How does a protein grip a surface where charged side chains, already comfortable in water, lie among helix ends and short loops? That is the problem posed by this site on bacterial 4-carboxymuconolactone decarboxylase, and the binder facing it is a nanobody. The structures and effects on binding are all computed estimates, presumably reasonable but never measured.

Target sequence: MPIEGFEAGLKVRREVLGDEYVDRAFEGVTDFDREFQEFVTATAWGQVWTRDGLSRRDRSLLNLGMLAALGKSTELATHIRAGLGNGVTPDEISEVFRQVFIYCGAPAARAARRIAKQVLRDQGVDA

Starting nanobody: QVQLVESGGGLVQAGDSLTLSCAASGRTISTYTMGWFRQHPGKEREFVASIVSNGRTTYYADSVKGRFTISRDDVKNMVYLQMNSLKPEDTAVYYCAASGWNMIGTRAEKYSYWGQGTQVTVSS

Modelled complex:
């Protein structure tokens, strides 16, 4: 079944996360998760990230806060890397985690800061 | 597949300026982080500068800050390194590199595509 927004979603996903990241994501796809991966690409990327109501940069900042609060460590690390690639700065990431501390609690913010330090170190930034 | 070809290297005197160019082909570089690295004789490649895909966010090694400027022209599929106030310590082979990860791009192992390099020699 054709899913509306797949081609547009794939384009935006590559622009936000990078071609190699997306290539690896699809290399790992099997019959078990092919439909899910296509659906995520078409909806999240093709029907939400494509909208101009928030910039991609602002969507990246919003995602960092939500992923930190939910404790989604793998996804948080991915979106910190991608946010830096979209012009989010380490100082802005720190500000997001200050917001998370106040509204979501110290343990969530502390865990998020630890993940961000690891991502920055992996990117060659002294953190 | 991205192919990268550097040009613009040469022999200059300390204090001079030089512009390196990197022509990309095979794919548009618009979604790539582009970087310049350099290699002194007998040493590993070291980071010089990078520019992420947004075209505005740049990073520089401390040794070149204020002297070097990286830029990109995604329409022409080109990357540039403007090198001002050159010093003998800048003598190296300079490499253009591209990464398909959306990232800052300061670590050589994160780049998948490399040019052949261009020699820059700065005499005292």
């Amino acid at each position: 079944m054709p899913i509306e927004g797949f081609e547009a979603g794939l384009k935006v996903r590559r622009e936000v996360l990078g071609d190699e990241y997306v290539d690896r994501a699809f290399e790992g796809v099997t019959d078990f998760d092919r439909e899910f991966q296509e659906f995520v690409t078409a909806t999240a990327w093709g029907q939400v990230w494509t909208r101009d109501g928030l910039s991609r940069r602002d969507r990246s900042l919003l995602n960092l806060g939500m992923l930190a609060a939910l404790g989604k460590s793998t996804e948080l690390a991915t979106h910190i890397r991608a946010g830096l690639g979209n012009g989010v700065t380490p100082d802005e990431i720190s500000e997001v985690f200050r917001q998370v501390f106040i509204y979501c609690g110290a343990p969530a913010a502390r865990a998020a800061r630890r993940i961000a330090k690891q991502v920055l170190r992996d990117q060659g930034v002294d953190a | 597949q991205v192919q990268l070809v550097e040009s613009g290297g040469g022999l200059v005197q300390a204090g001079d300026s030089l512009t390196l160019s990197c022509a990309a082909s095979g794919r548009t570089i618009s979604t790539y982080t582009m970087g310049w690295f350099r290699q002194h004789p007998g040493k590993e490649r070291e980071f010089v500068a990078s520019i992420v895909s947004n075209g505005r966010t740049t990073y520089y090694a401390d040794s070149v800050k204020g002297r070097f400027t990286i830029s990109r022209d995604d329409v022409k599929n080109m990357v540039y390194l403007q090198m001002n106030s050159l010093k003998p310590e800048d003598t190296a082979v300079y490499y253009c590199a591209a990464s398909g990860w959306n990232m800052i791009g300061t670590r050589a192992e994160k780049y998948s595509y490399w040019g052949q390099g261009t020699q820059v020699t700065v005499s005292s």

Numbering runs sequentially along each chain, without an antibody scheme. Every replacement is in one of the nanobody's binding loops, CDR1 to CDR3. Each mutant is made from and compared with the working design, the best so far, which changes only where stated.

## Mutant 1

Problem: Arg56 in CDR2 makes no lasting target contact. What is the expected effect of Arg56 to Gly?

Solution: Predicted binding improves, and this becomes the working design. Gly56 makes no lasting contact either, but binder Asn54 now rests against target Asn86. Glycine may let the loop settle closer.

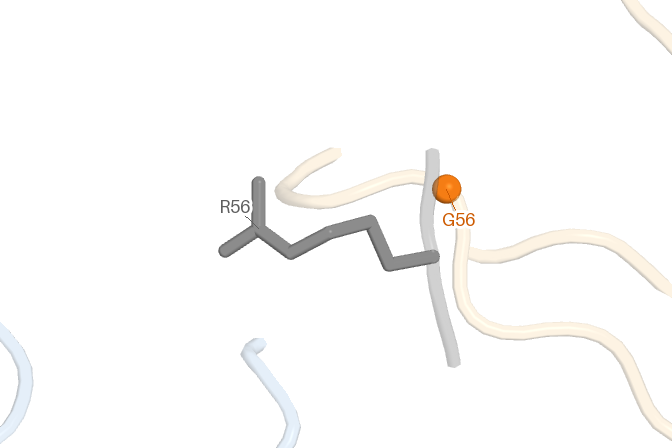
Arg56 to Gly is shown with the old side chain gray and the new one orange; target residues, blue in other close-ups, are too distant to draw. Each close-up shows one of several predicted models, with close polar atoms joined by dashes; some don't hold up in repeat predictions, and the text doesn't count them.

## Mutant 2

Problem: Gly100 in CDR3 hydrogen-bonds, backbone to backbone, with target Asp19 and Glu20. Does the Gly100 to Asp mutant hold on as well as before?

Solution: No, it is predicted to hold far less well, with no reliable binding position. Such a close approach probably leaves little room for a side chain, and the neighboring acids may also repel aspartate.

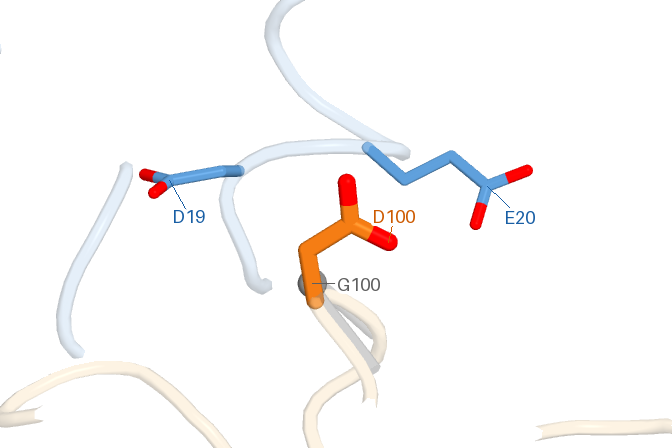
Gly100 to Asp is shown beside target Asp19 and Glu20.

## Mutant 3

Problem: Trp101 in CDR3 lies against target Glu20, Tyr21, Arg24 and Arg81 and hydrogen-bonds to Glu20. Would Trp101 to Thr disrupt binding?

Solution: Yes, modelled binding suffers severely, and no convincing complex emerges. Threonine is probably too small to cover the surface that the flat indole ring spans.

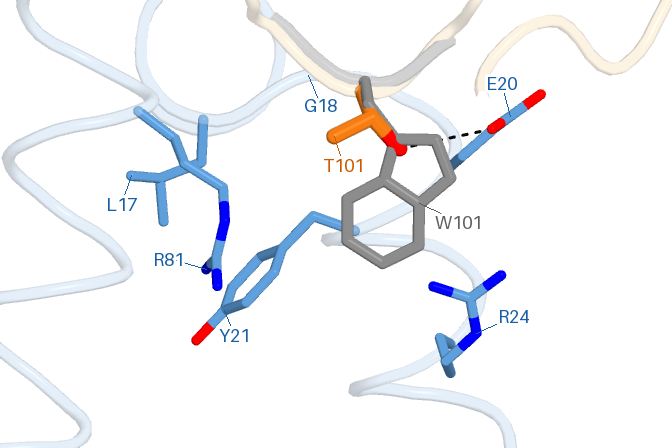
Trp101 to Thr appears with target residues including Glu20, Tyr21, Arg24 and Arg81.

## Mutant 4

Problem: Tyr32 in CDR1 touches and hydrogen-bonds to target Asp19. In CDR2, Ser53 grazes target Gly85, while Tyr59 has no regular partner. Do Tyr32 to Arg, Ser53 to Lys and Tyr59 to Asn together tighten the grip?

Solution: Seemingly not; the predicted grip loosens greatly, and the nanobody's placement is uncertain. Two long, positive side chains may crowd the interface, but no single replacement can be blamed.

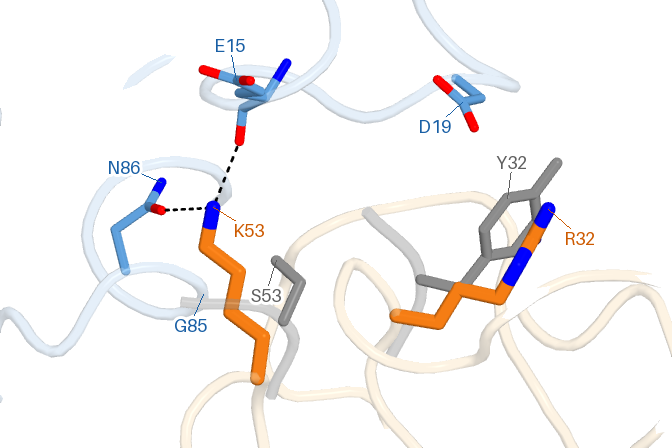
Ser53 to Lys and Tyr32 to Arg appear with target Glu15, Asp19, Gly85 and Asn86.

## Mutant 5

Problem: Ile104 in CDR3 nestles against target Leu84 and Gln123, its backbone hydrogen-bonding to the latter. What would you expect Ile104 to Leu to do to binding?

Solution: Probably weaken it, by the prediction, which finds no dependable fit. The two residues are isomers, so the position of the branch seems to matter.

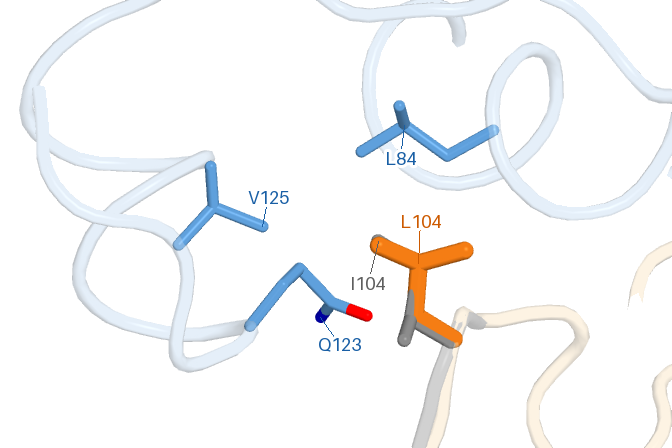
Ile104 to Leu is shown with target Leu84, Gln123 and Val125.

## Mutant 6

Problem: Val52 in CDR2 rests on target Gly85. In CDR3, Ser99 brushes target Glu20 and Gly105 brushes target Gln123. Give the expected outcome of combining Val52 to Thr, Ser99 to Asn and Gly105 to Thr.

Solution: Computed binding is much improved, and all three replacements enter the working design. Thr52 and Thr105 touch target Gly85 and Gln123, respectively, and hydrogen-bond to their backbones; Asn99 has no lasting contact. Binder Tyr59 meets target Val125, and binder Thr106 pairs backbones with target Gln123.

The hydrogen bonds from binder Tyr32 to target Asp19 and from binder Asn102 to target Arg81 disappear, as does the contact of binder Asn54 with target Asn86. The new bonds to the target's backbone plausibly outweigh these losses, though each replacement's share is unknown.

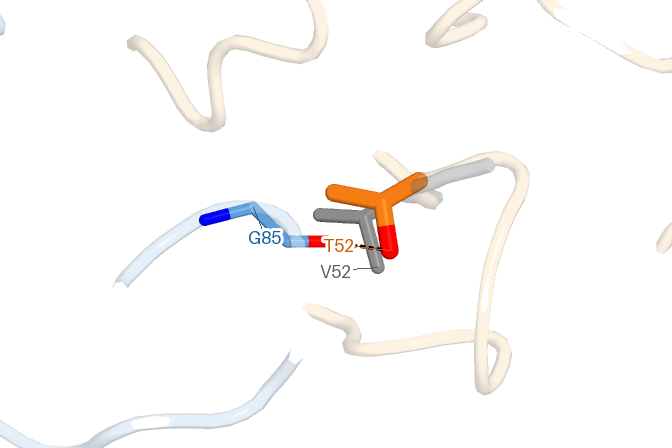
Val52 to Thr is shown beside target Gly85.

## Mutant 7

Problem: In CDR3, Trp101 covers target Glu20, Tyr21, Arg24 and Arg81; Asn102 hydrogen-bonds to the backbone of target Val16 and touches Gly85; Ile104 contacts target Leu84 and Gln123. With Trp101 to Lys, Asn102 to Phe and Ile104 to Leu, does the nanobody hold on as well?

Solution: No, its predicted hold is far poorer, with no trustworthy placement. Leu104 is already unfavorable alone, and losing the indole and the hydrogen-bonding amide probably adds to the cost.

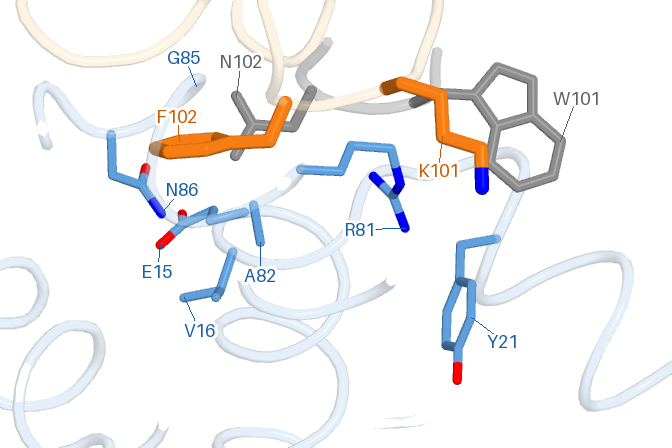
Asn102 to Phe and Trp101 to Lys are overlaid on the earlier design's pose, near target Val16, Tyr21, Arg81 and Gly85.

## Mutant 8

Problem: In CDR2, Thr52 hydrogen-bonds to target Gly85, and Thr57 skims target Leu84, Asn86 and Gly87. Thr106 in CDR3 bonds to the backbone of target Gln123 and Gly124. Would Thr52 to His, Thr57 to Phe and Thr106 to His disrupt binding?

Solution: Yes, predicted binding is badly disrupted, and no clear arrangement emerges. Rings may be too bulky so near the target's backbone, although their effects cannot be separated.

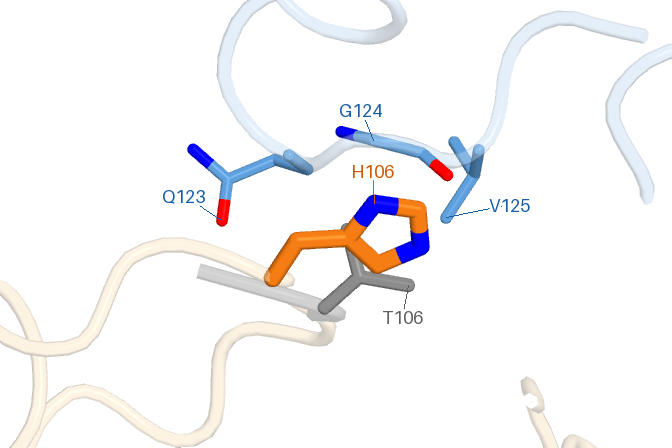
Thr106 to His appears with target Gln123, Gly124 and Val125.

## Mutant 9

Problem: Binder Gly100 still pairs backbones with target Asp19 and Glu20. Does the Gly100 to Lys mutant hold on more tightly?

Solution: Seemingly not; its modelled grip is far looser and its position unresolved. Both charges fare badly here, which suggests that the site needs glycine's smallness or backbone freedom.

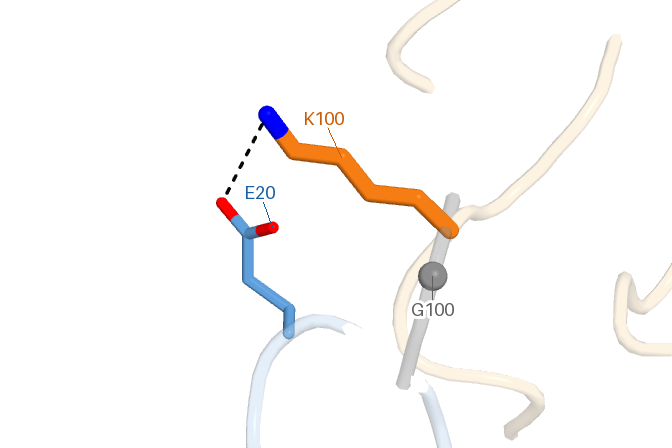
Gly100 to Lys is shown beside target Glu20.

## Mutant 10

Problem: Ser112 in CDR3 hydrogen-bonds to target Glu20 in the starting design but now has no regular partner. What should Ser112 to Thr do to binding strength?

Solution: Probably nothing; the prediction is about the same, and serine stays. Threonine also lacks a partner, so its extra methyl group likely matters little.

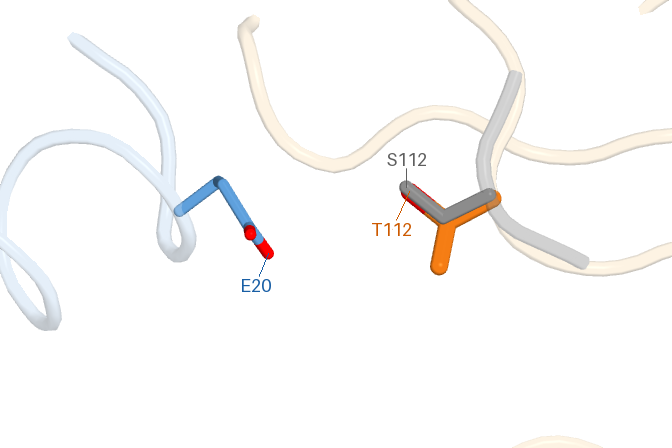
Ser112 to Thr is shown with target Glu20.

## Mutant 11

Problem: Met103 in CDR3 lies against target Arg81 and Gln123. State the expected outcome of Met103 to Asn.

Solution: Predicted binding is greatly impaired. Asn103 hydrogen-bonds to both residues and still touches Arg81, while binder Lys110 gains a salt bridge to target Asp122. However, binder Asn102 loses its bond to target Val16 and its contact with Gly85, and binder Ile104 loses its bond to target Gln123. Methionine's flexible, nonpolar chain may seat the loop in a way that new polar contacts cannot.

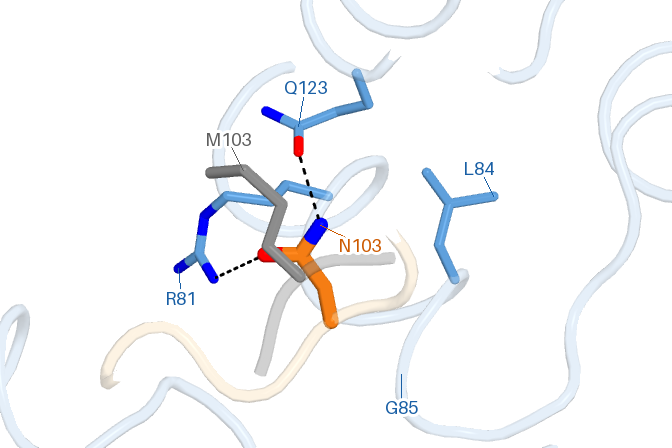
Met103 to Asn appears with target Arg81, Leu84, Gly85 and Gln123.

## Mutant 12

Problem: Thr52 in CDR2 touches target Gly85 and hydrogen-bonds to its backbone. Does the Thr52 to Ser mutant hold on as well as before?

Solution: Yes, and it is predicted to hold better, becoming the working design. Serine keeps both interactions. Binder Ser53 gains a hydrogen bond to the backbone of target Glu15, and binder Thr57 to those of target Leu84 and Gly85, though binder Asn102 no longer rests on Gly85. Dropping a methyl group probably lets CDR2 sit closer.

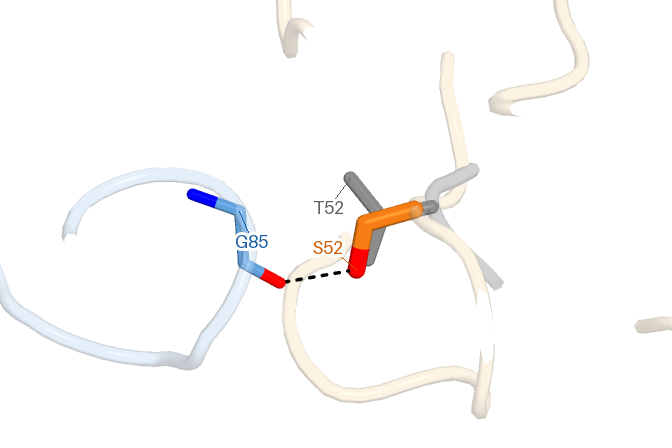
Thr52 to Ser is shown beside target Gly85.

## Mutant 13

Problem: Thr31 in CDR1 touches target Arg14 and Glu15 and hydrogen-bonds to Asp19. In CDR3, Trp101 spans target Glu20, Tyr21, Arg24 and Arg81, and Met103 meets target Arg81 and Gln123. Would Thr31 to Asp, Trp101 to Glu and Met103 to Val disrupt binding?

Solution: Yes, computed binding falls sharply, leaving no credible fit. Lost packing and new acids near the target's own acids may both contribute.

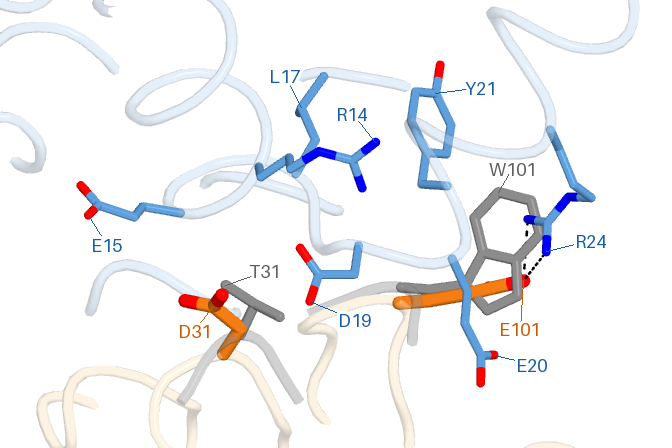
Trp101 to Glu and Thr31 to Asp appear near target Glu15, Asp19, Glu20 and Tyr21.

## Mutant 14

Problem: Binder Ser52 rests on target Gly85 and hydrogen-bonds to its backbone. Does Ser52 to Ala give a tighter grip?

Solution: Seemingly not; the predicted grip is similar, so serine stays. Alanine keeps the contact without the bond, and binder Lys110 gains a salt bridge to target Asp122. Small size appears more important than the hydroxyl, although the bridge may compensate.

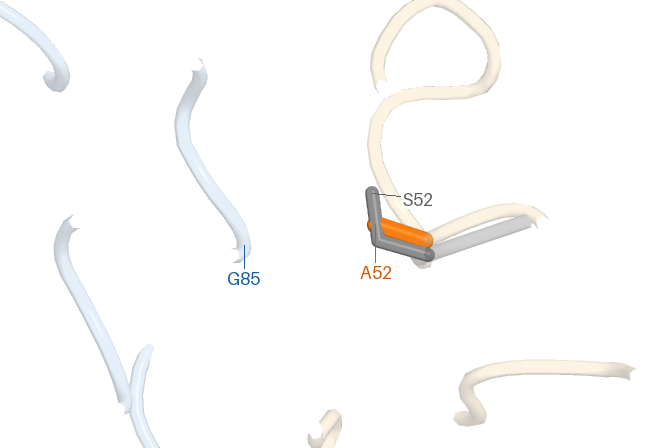
Ser52 to Ala is shown beside target Gly85.

## Mutant 15

Problem: Arg107 in CDR3 hydrogen-bonds to the backbone of target Arg121 and Asp122 and lies along Gln123 and Gly124. What outcome is expected for Arg107 to Asn?

Solution: Modelled binding is impaired. Asn107 retains only the bond to target Asp122, probably because it is too short to reach across the end of this helix.

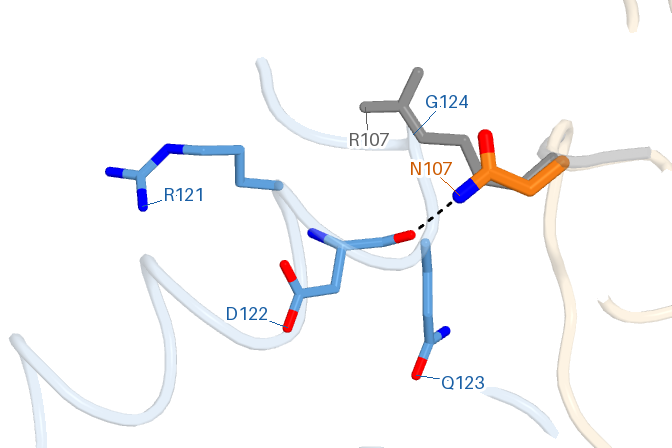
Arg107 to Asn appears with target Arg121 through Gly124.

## Mutant 16

Problem: Tyr59 in CDR2 leans on target Val125. Does the Tyr59 to Phe mutant hold on as well?

Solution: Yes, about as well by the prediction, and tyrosine stays. Phenylalanine makes the same contact, suggesting that the ring suffices.

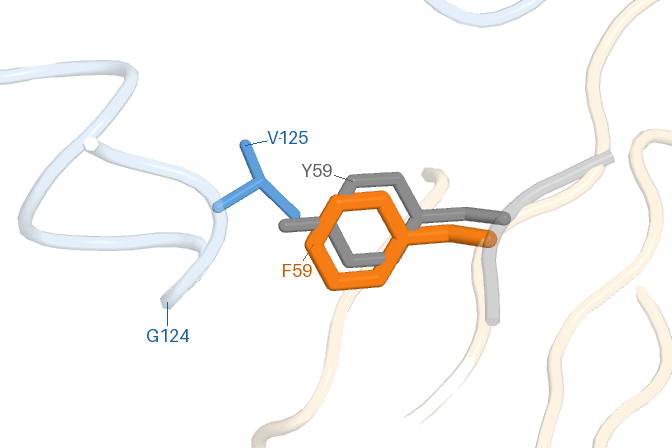
Tyr59 to Phe is shown with target Gly124 and Val125.

## Mutant 17

Problem: In CDR1, Thr31 contacts target Arg14, Glu15 and Asp19, and Tyr32 grazes target Asp19. Binder Arg107 spans target Arg121 through Gly124. Would Thr31 to Ile, Tyr32 to Phe and Arg107 to Pro disrupt binding?

Solution: Yes, a large loss is predicted, with no settled placement. All three remove hydrogen-bonding groups, and proline may distort CDR3, but their separate costs are unknown.

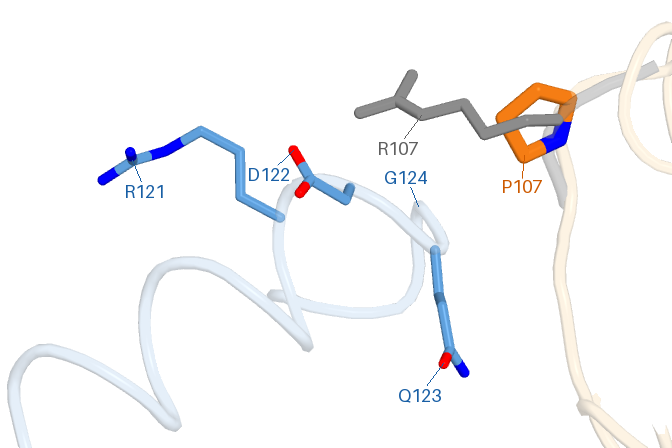
Arg107 to Pro appears with target Arg121 through Gly124.

## Mutant 18

Problem: Binder Arg107 still bonds to target Arg121 and Asp122 and touches Gln123 and Gly124. What would you expect Arg107 to Gly to do to binding?

Solution: It is predicted to weaken it greatly. Gly107 merely brushes target Gln123. In CDR2, Ser53 loses its bond to target Glu15, and Thr57 its bond and contact with target Gly85. The long arginine may therefore steady the whole interface.

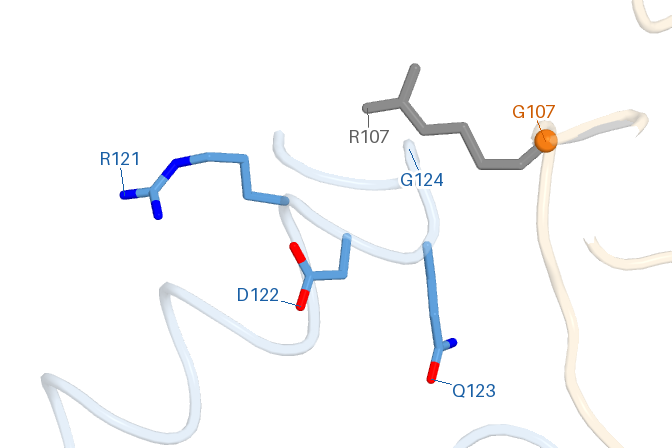
Arg107 to Gly appears with target Arg121 through Gly124.

## The final design

The best design is mutant 12, predicted to bind far better than the start, with a confidently modelled interface. It carries Val52 to Ser, Arg56 to Gly, Ser99 to Asn and Gly105 to Thr.

Final sequence: QVQLVESGGGLVQAGDSLTLSCAASGRTISTYTMGWFRQHPGKEREFVASISSNGGTTYYADSVKGRFTISRDDVKNMVYLQMNSLKPEDTAVYYCAANGWNMITTRAEKYSYWGQGTQVTVSS

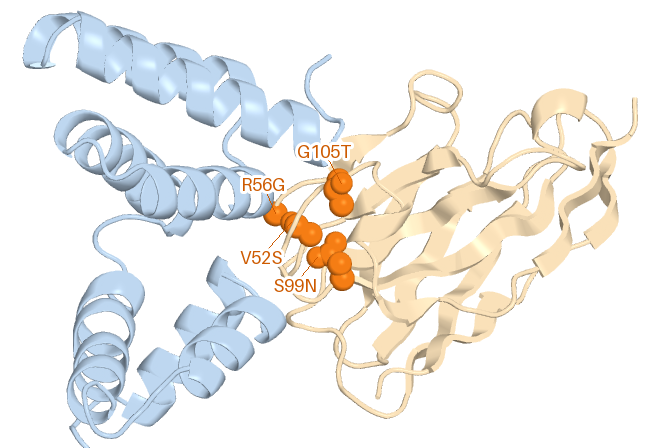
The final complex shows the target in pale blue and the binder in pale orange, with side chains that differ from the start as orange spheres.

## What this target wants

The predictions favor an interface carried by CDR3, with many hydrogen bonds to the target's backbone. In the binder, that means glycine at 100, a broad tryptophan ring at 101, flexible nonpolar methionine at 103, isoleucine over leucine at 104, and a long hydrogen-bond donor, arginine, at 107. Binder Thr31, Asn102, Thr105 and Thr106 add compact polar contacts, though none is tested alone.

In CDR2, the predictions favor a small residue at 52, serine or alanine, and glycine over arginine at 56, while accepting tyrosine or phenylalanine at 59. They disfavor either charge at 100, shorter side chains at 101, 103 and 107, and, less certainly, added bulk where the loops meet the target's backbone.